Side-chain requirements of a nanobody designed against UDP-N-acetylglucosamine 2-epimerase

The starting design is a nanobody modelled against UDP-N-acetylglucosamine 2-epimerase from Gammaproteobacteria, where it sits on a patch formed largely by loops.

Target sequence: MRRYLFAQKAVAPAGELPDEFILATLHRAENTDSPERLANIVNALNQLHQTLAPIVLPLHPRTRKLIAEQGLELNVHLTDPVGYFEMVWLLDHCQLVLTDSGGVQKEAF

Starting design: EVQLVESGGGVVQPGGSLRLSCVASRITVSGRFMAWYRQTPGNQRDWLATILKRGSTRYADSVKGRFTVSRDNAKNTVYLQMNSLRPEDTALYYCRDIIDGYWGQGTLVTVSS

Here is the predicted structure of the unmutated complex.
Amino acid sequence: MRRYLFAQKAVAPAGELPDEFILATLHRAENTDSPERLANIVNALNQLHQTLAPIVLPLHPRTRKLIAEQGLELNVHLTDPVGYFEMVWLLDHCQLVLTDSGGVQKEAF
Amino acid sequence: EVQLVESGGGVVQPGGSLRLSCVASRITVSGRFMAWYRQTPGNQRDWLATILKRGSTRYADSVKGRFTVSRDNAKNTVYLQMNSLRPEDTALYYCRDIIDGYWGQGTLVTVSS
Repeated sequence: MRRYLFAQKAVAPAGELPDEFILATLHRAENTDSPERLANIVNALNQLHQTLAPIVLPLHPRTRKLIAEQGLELNVHLTDPVGYFEMVWLLDHCQLVLTDSGGVQKEAF
Repeated sequence: EVQLVESGGGVVQPGGSLRLSCVASRITVSGRFMAWYRQTPGNQRDWLATILKRGSTRYADSVKGRFTVSRDNAKNTVYLQMNSLRPEDTALYYCRDIIDGYWGQGTLVTVSS
């Protein structure tokens, strides 16, 4: 019941999205406050985006700014932070979720 | 318990074709994120091709236009069709289940005169 009701209200984020994609998240300060960790995460996301599958990454403007200030280029499909219903939609339509809890290492579903 | 078994490797002349098979057990390939890699001695495994849950495909530039990944859900098998083979395609070829990280044991492809 609850999942069915929320799925009916799920809303695709604004703009075009890849048809099939990996959903990535980057929230932990310990990963964004370390220049070395942030560079490694950006490089890994760019590599995955160019090889395995397109990456969709909702990313806070502050984190975008940190990446730019470090001279890094993040070449994935970025979105602004999304609301609850947009996140439900992304989770329902993605191939895999990559989170920064435990690093940008593989998170099995 | 999960097994991916590659087959179809062999010796072929330049310009030839081979079709590799990856038969899965204990998982289904239907709706599963699968990929092909290859490895030469002393090097890391190189990504070649991906087939996504709904059938979208992606290819490395080095094989685009020559290799095609596909799957047959009834046979629980992922294929790599390799055309216009070159000596530099000589390698051990692996399929991989990306979600759970399983690898097959590999099948050897040798392209030589």

Residues are numbered sequentially along each chain, without an antibody scheme. CDR2 supplies most contacts: binder residues Thr50 to Arg58 reach the target's acidic Asp19 and Glu20, its Gln95, and its stretch from His49 to Pro54. Binder Phe33 in CDR1, Trp47 in the framework and Ile98 in CDR3 gather around target Leu52, while binder Ile99 rests on target Leu96.

All structures are computed, and each effect comes from comparing predicted interfaces rather than from measurement. Each mutant is made from, and judged against, the best design so far, called the template.

The replacement T50K, in CDR2, is predicted to be severely damaging. Binder Thr50 lies against target Leu52 and hydrogen-bonds to its backbone, whereas the lysine mutant cannot be placed reliably. A long, charged side chain probably fits poorly where a small one approaches the target so closely.

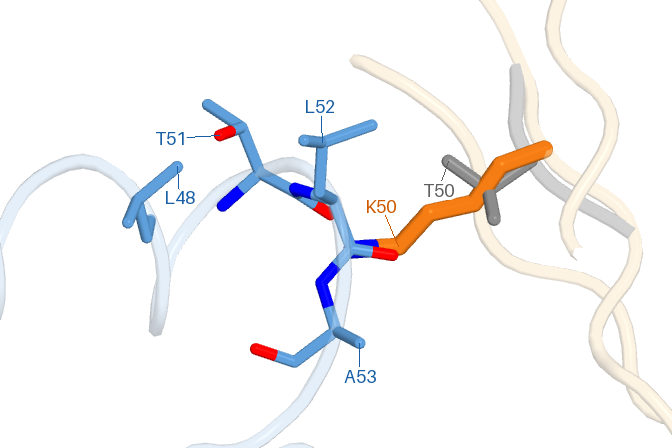
T50K overlaid on the template's pose, with the old side chain gray, the new one orange and target Leu48, Thr51, Leu52 and Ala53 blue. Each close-up shows one of several predicted models, with close polar atoms joined by dashes; the discussion ignores those that don't recur across predictions.

With G55Y, also in CDR2, the modelled interface improves, and this mutant becomes the template. Glycine only grazes target Glu20, but tyrosine hydrogen-bonds to target Asp19 and, through its backbone, to Glu20. The gain plausibly comes from engaging this acidic loop more fully.

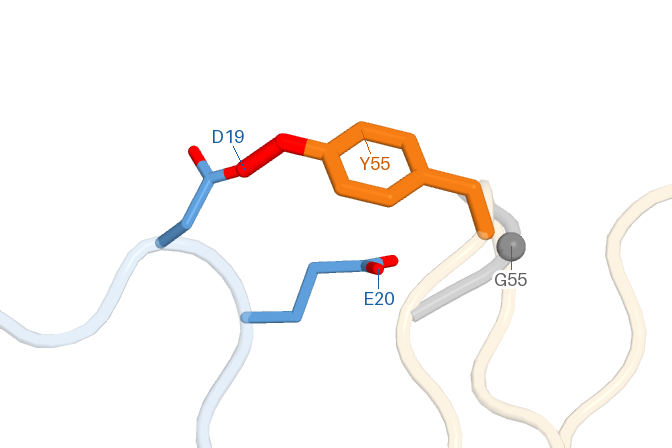
G55Y beside target Asp19 and Glu20.

L52I in the binder's CDR2 is computed to be strongly unfavorable. The leucine nestles against target Glu20, Ala53 and Gln95, and its isomer yields no dependable binding arrangement. Since hydrophobicity hardly changes, shape is the likely cause: isoleucine branches next to the backbone and may crowd its neighbors.

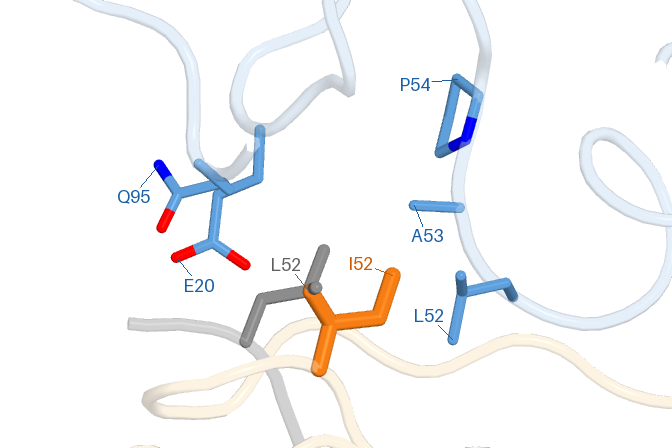
Binder L52I among target Glu20, Ala53, Pro54 and Gln95.

The CDR2 mutant R54Y is less likely to bind, by the model. In the template, Arg54 forms salt bridges with target Asp19 and Glu20. Tyrosine keeps the packing and backbone hydrogen bond to Glu20 but cannot pair charges. Binder Tyr55 also loses its hydrogen bonds, and Ile99 its contact with target Leu96, so the cost may extend beyond charge.

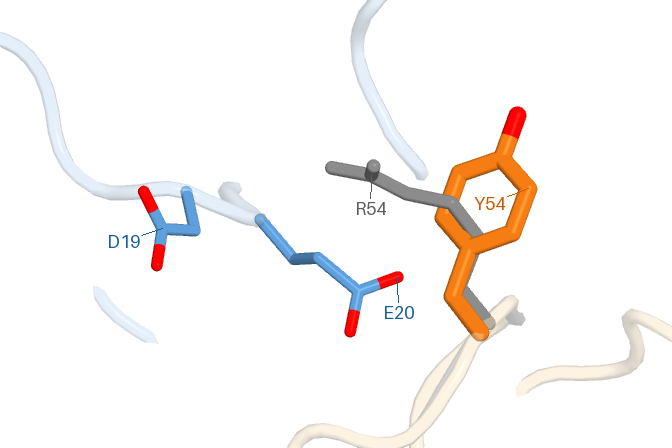
R54Y with target Asp19 and Glu20.

R96E, in CDR3, makes the modelled interface deteriorate sharply. Binder Arg96 hydrogen-bonds to the backbone of target Glu107, and with glutamate the nanobody's position becomes uncertain. The replacement reverses the charge and removes a hydrogen-bond donor, either of which could matter.

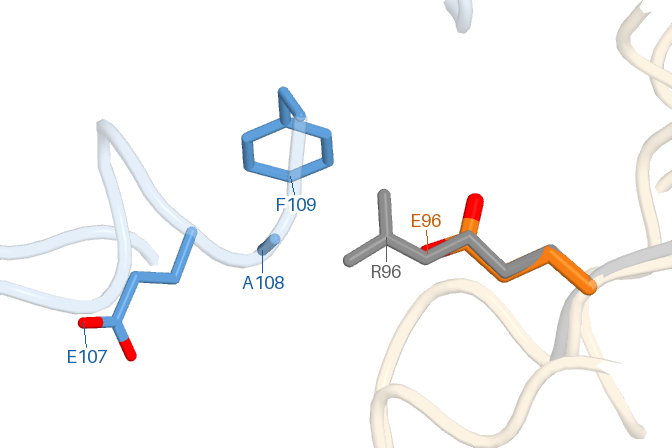
R96E superimposed on the template's pose, near target Glu107, Ala108 and Phe109.

R58L, in CDR2, is predicted to be tolerated, with no clear gain, so the template keeps arginine. Arg58 hydrogen-bonds to the backbone of target His49, Thr51 and Ala53, whereas leucine simply lies against target Leu52 and Ala53. Some neighboring contacts disappear, but binder Trp47 and Thr50 gain hydrogen bonds to the backbone of target Thr51, which may compensate.

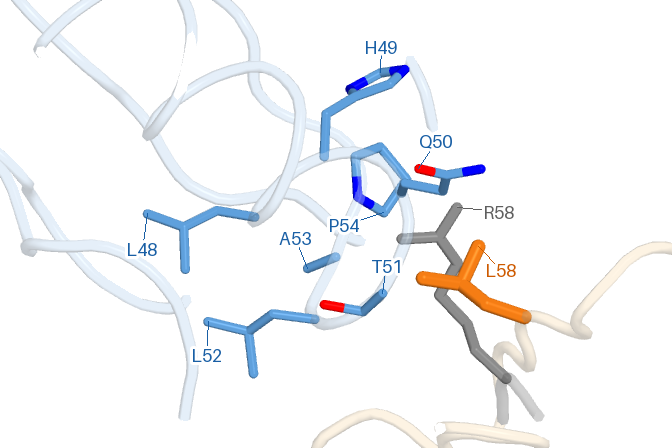
R58L along the target stretch from Leu48 to Pro54.

R96W is computed to be highly unfavorable. The template's hydrogen bond from Arg96 to the backbone of target Glu107 gives way to a complex too uncertain to interpret. Rigid aromatic bulk apparently cannot stand in for the flexible, positively charged arginine.

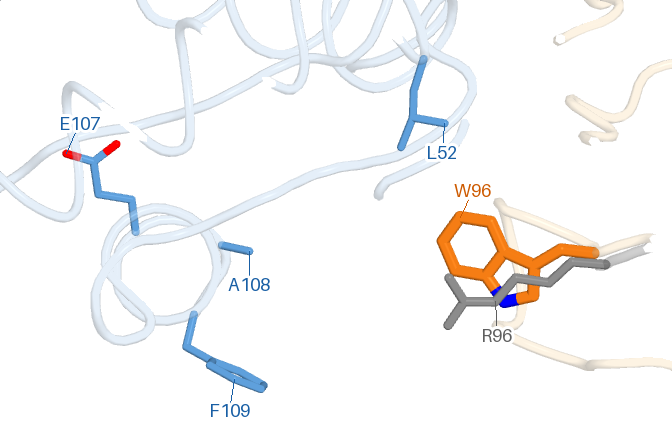
R96W with target Leu52, Glu107, Ala108 and Phe109.

In CDR1, F33H leaves the nanobody far less likely to bind, by the model. Phe33 contacts target Ile22, Leu52, Gln95 and Leu96, a mostly hydrophobic cluster, and the mutant finds no convincing placement. Histidine retains a ring but is probably too polar, and perhaps too small, for this surface.

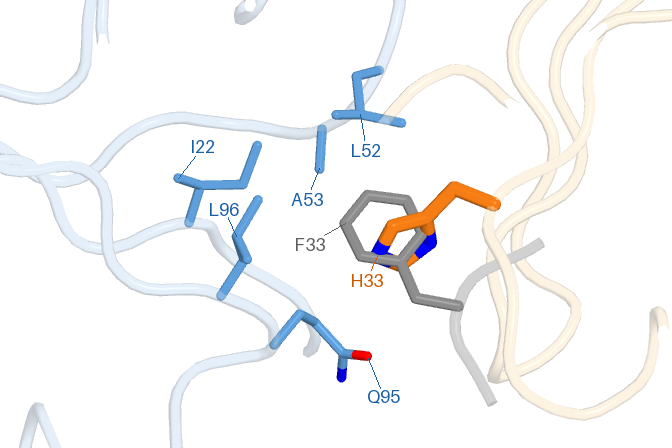
F33H facing target Ile22, Leu52, Gln95 and Leu96.

The binder replacement L52K is predicted to be very damaging. Leucine's contacts with target Glu20, Ala53 and Gln95 have no trustworthy counterpart in the mutant. Although lysine could in principle pair with Glu20, the position seems to depend on well-shaped nonpolar packing more than on complementary charge.

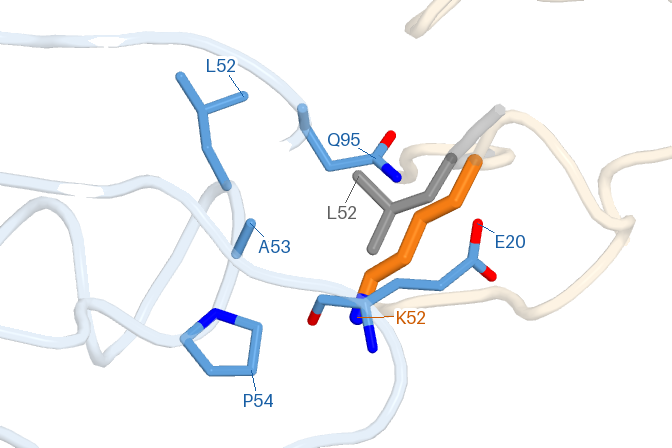
Binder L52K laid onto the template's pose, with target Glu20, Ala53, Pro54 and Gln95.

With S56E in CDR2, the modelled interface deteriorates greatly. Ser56 hydrogen-bonds to target Glu20 through both backbone and side chain, while the mutant has no well-defined docking. Glutamate would replace a small donor with a negative charge beside Glu20, so repulsion is a reasonable explanation.

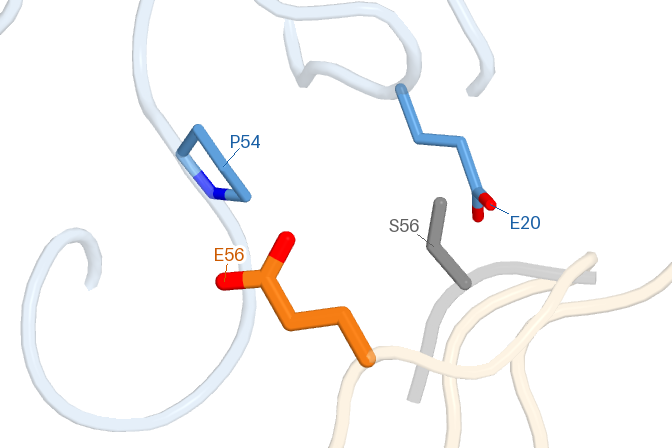
S56E near target Glu20 and Pro54.

I98L, in CDR3, is computed to be markedly unfavorable. Ile98 touches target Leu52 and Phe109 in the template, but the leucine mutant cannot be positioned with confidence. The contacts do not explain so large an effect from so conservative a replacement, though the exact branching may matter.

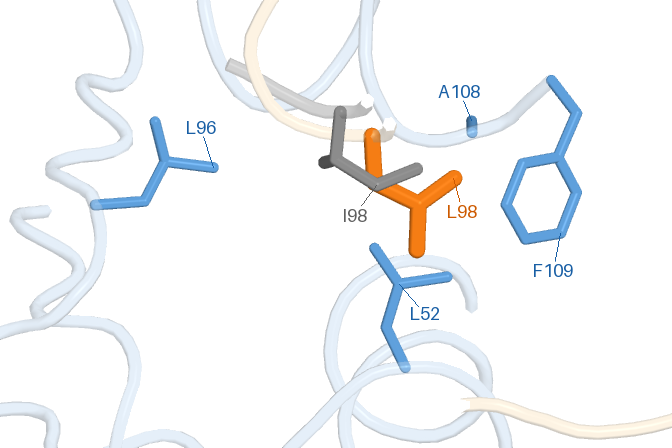
I98L amid target Leu52, Leu96, Ala108 and Phe109.

F33R is predicted to be heavily damaging. With the phenyl ring removed from target Ile22, Leu52 and Leu96, no credible complex emerges. Burying a charge among these side chains would be costly, and together with F33H the result suggests that this position needs to stay nonpolar.

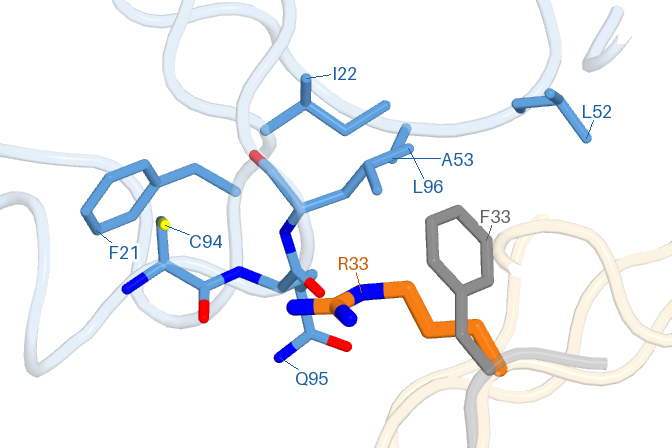
F33R overlaid on the template's pose, among target Ile22, Leu52, Gln95 and Leu96.

By the model, the CDR2 mutant K53N is much less likely to bind. Lys53 lies along target Gln95 and hydrogen-bonds to its backbone, while its own backbone bonds to target Glu20 and Gln95. Asparagine leaves the placement unresolved, perhaps because it is too short to reproduce the side-chain contacts.

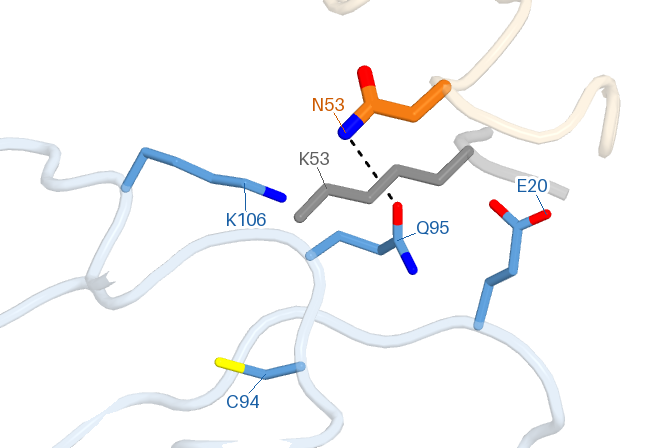
K53N with target Glu20, Cys94, Gln95 and Lys106.

R96Q is computed to be unfavorable. Glutamine loses the hydrogen bond to target Glu107 and makes no lasting contact of its own. Binder Thr50 switches its hydrogen bond from the backbone of target Leu52 to that of Thr51, and binder Trp47 and Leu52 lose some packing. Arginine may therefore help to seat the wider interface.

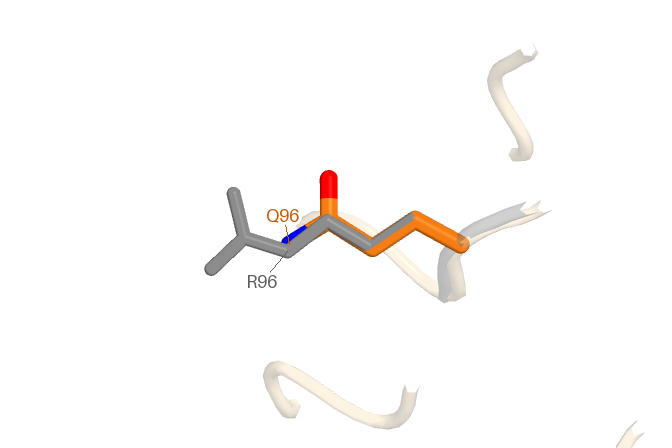
R96Q with the template laid onto the mutant's pose and no target residue near enough to draw.

The modelled interface deteriorates with Y55R. Tyrosine's hydrogen bonds to target Asp19 and Glu20 are reduced to a glancing contact with Glu20, and binder Arg54 loses its salt bridge to that residue. An extra positive charge near an acidic loop does not ensure pairing, and adjacent arginines may hinder each other.

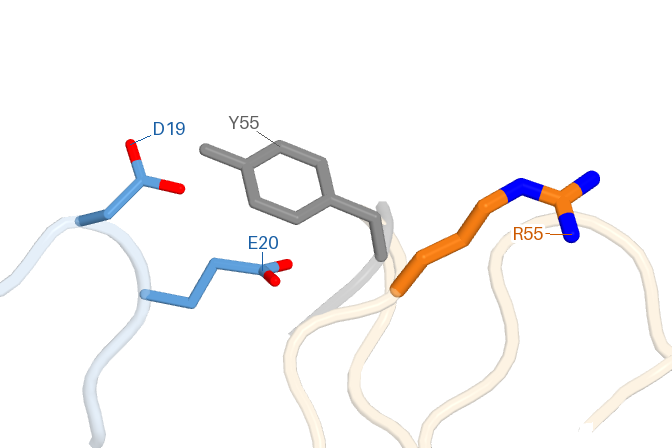
Y55R next to target Asp19 and Glu20.

R58Y is predicted to be damaging. Tyrosine keeps contact with target Pro54 but gives up arginine's hydrogen bonds to the backbone of target His49, Thr51 and Ala53. Unlike leucine at this position, it brings no new contacts elsewhere, which may account for their different outcomes.

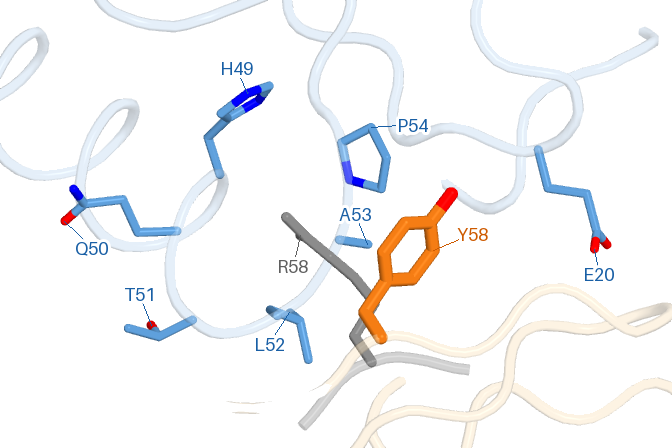
R58Y beside target Glu20 and the stretch from His49 to Pro54.

K53S is computed to be strongly unfavorable. Serine offers little to replace lysine's packing and side-chain hydrogen bond at target Gln95, and the mutant has no reliable orientation. As with asparagine, polarity alone seems insufficient without lysine's length or charge.

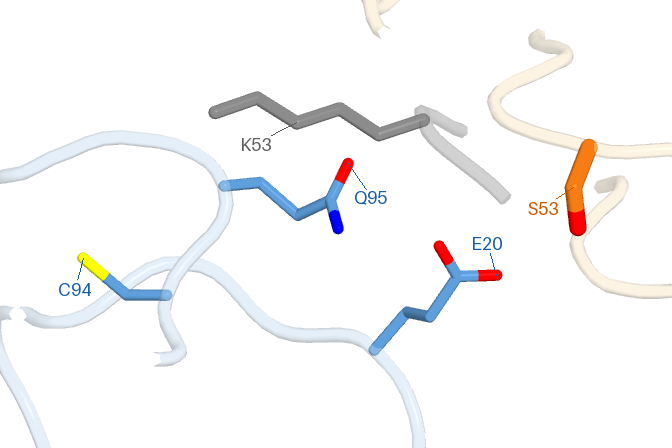
K53S superimposed on the template's pose, with target Glu20, Cys94 and Gln95.

The binder replacement L52F is predicted to be advantageous, and it joins G55Y in the template. Phenylalanine meets target Glu20, Ala53 and Gln95, just as leucine does. Its flat ring may fill the space better while avoiding isoleucine's early branch and lysine's charge. The gain comes even though binder Arg54 loses its salt bridge to target Asp19 and its packing and backbone hydrogen bond with Glu20.

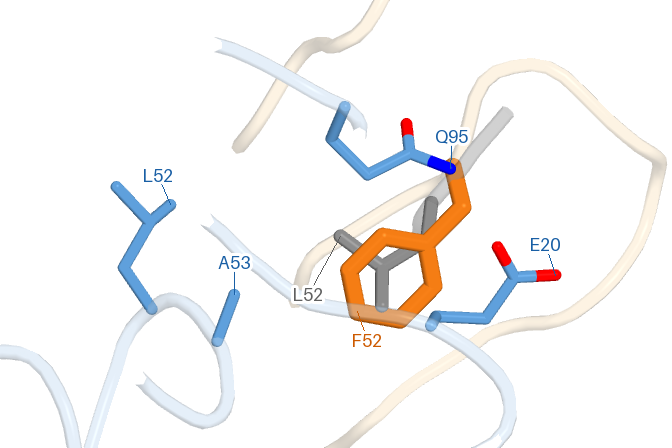
Binder L52F against target Glu20, Leu52, Ala53 and Gln95.

R96F is far less likely to bind than this template, by the model. Here Arg96 only brushes target Ala108 and Phe109, and phenylalanine makes no persistent contact. So small a loss does not explain the outcome, and arginine may have an indirect role, such as shaping CDR3.

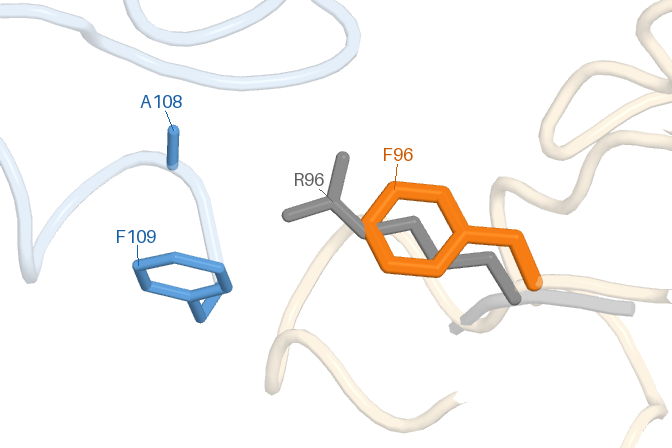
R96F near target Ala108 and Phe109.

The best design overall is G55Y+L52F. It is computed to be far more favorable than the starting design, although its interface is predicted with only moderate confidence.

Final design: EVQLVESGGGVVQPGGSLRLSCVASRITVSGRFMAWYRQTPGNQRDWLATIFKRYSTRYADSVKGRFTVSRDNAKNTVYLQMNSLRPEDTALYYCRDIIDGYWGQGTLVTVSS

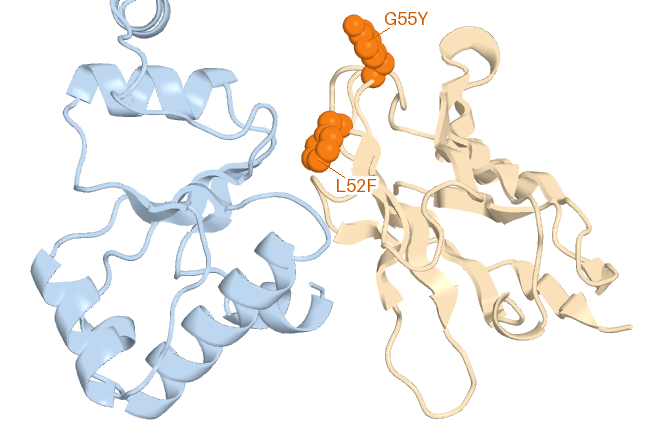
The final complex, with the target pale blue, the binder pale orange and the side chains of G55Y+L52F as orange spheres.

Against this target, the predictions favor a closely fitted hydrophobic center. Binder Phe33, Trp47 and Ile98 surround target Leu52, with Phe33 extending to target Ile22 and Leu96, while binder Phe52 covers target Glu20, Ala53 and Gln95. Phenylalanine is the best side chain tried at binder positions 33 and 52, and isoleucine is preferred to leucine at 98.

Around this center, they favor polar side chains of suitable reach: small hydroxyl-bearing residues at binder positions 50 and 56, lysine at 53 for target Gln95, and arginine at 54 for the acidic loop. Tyrosine is preferred at binder position 55 and arginine at 96, although neither is among the final design's main contacts. Binder position 58 accepts either arginine, which bonds to the target backbone, or leucine.

The predictions argue against polar or charged residues at binder position 33, isoleucine or lysine at 52, long charged side chains at 50 and 56, and short ones at 53. They also disfavor tyrosine at 54 or 58, arginine at 55, and every replacement tried for Arg96. Neither chemical similarity nor an opposite charge nearby is enough to make a replacement favorable in the model, where each side chain appears to need the shape and reach that its own position calls for.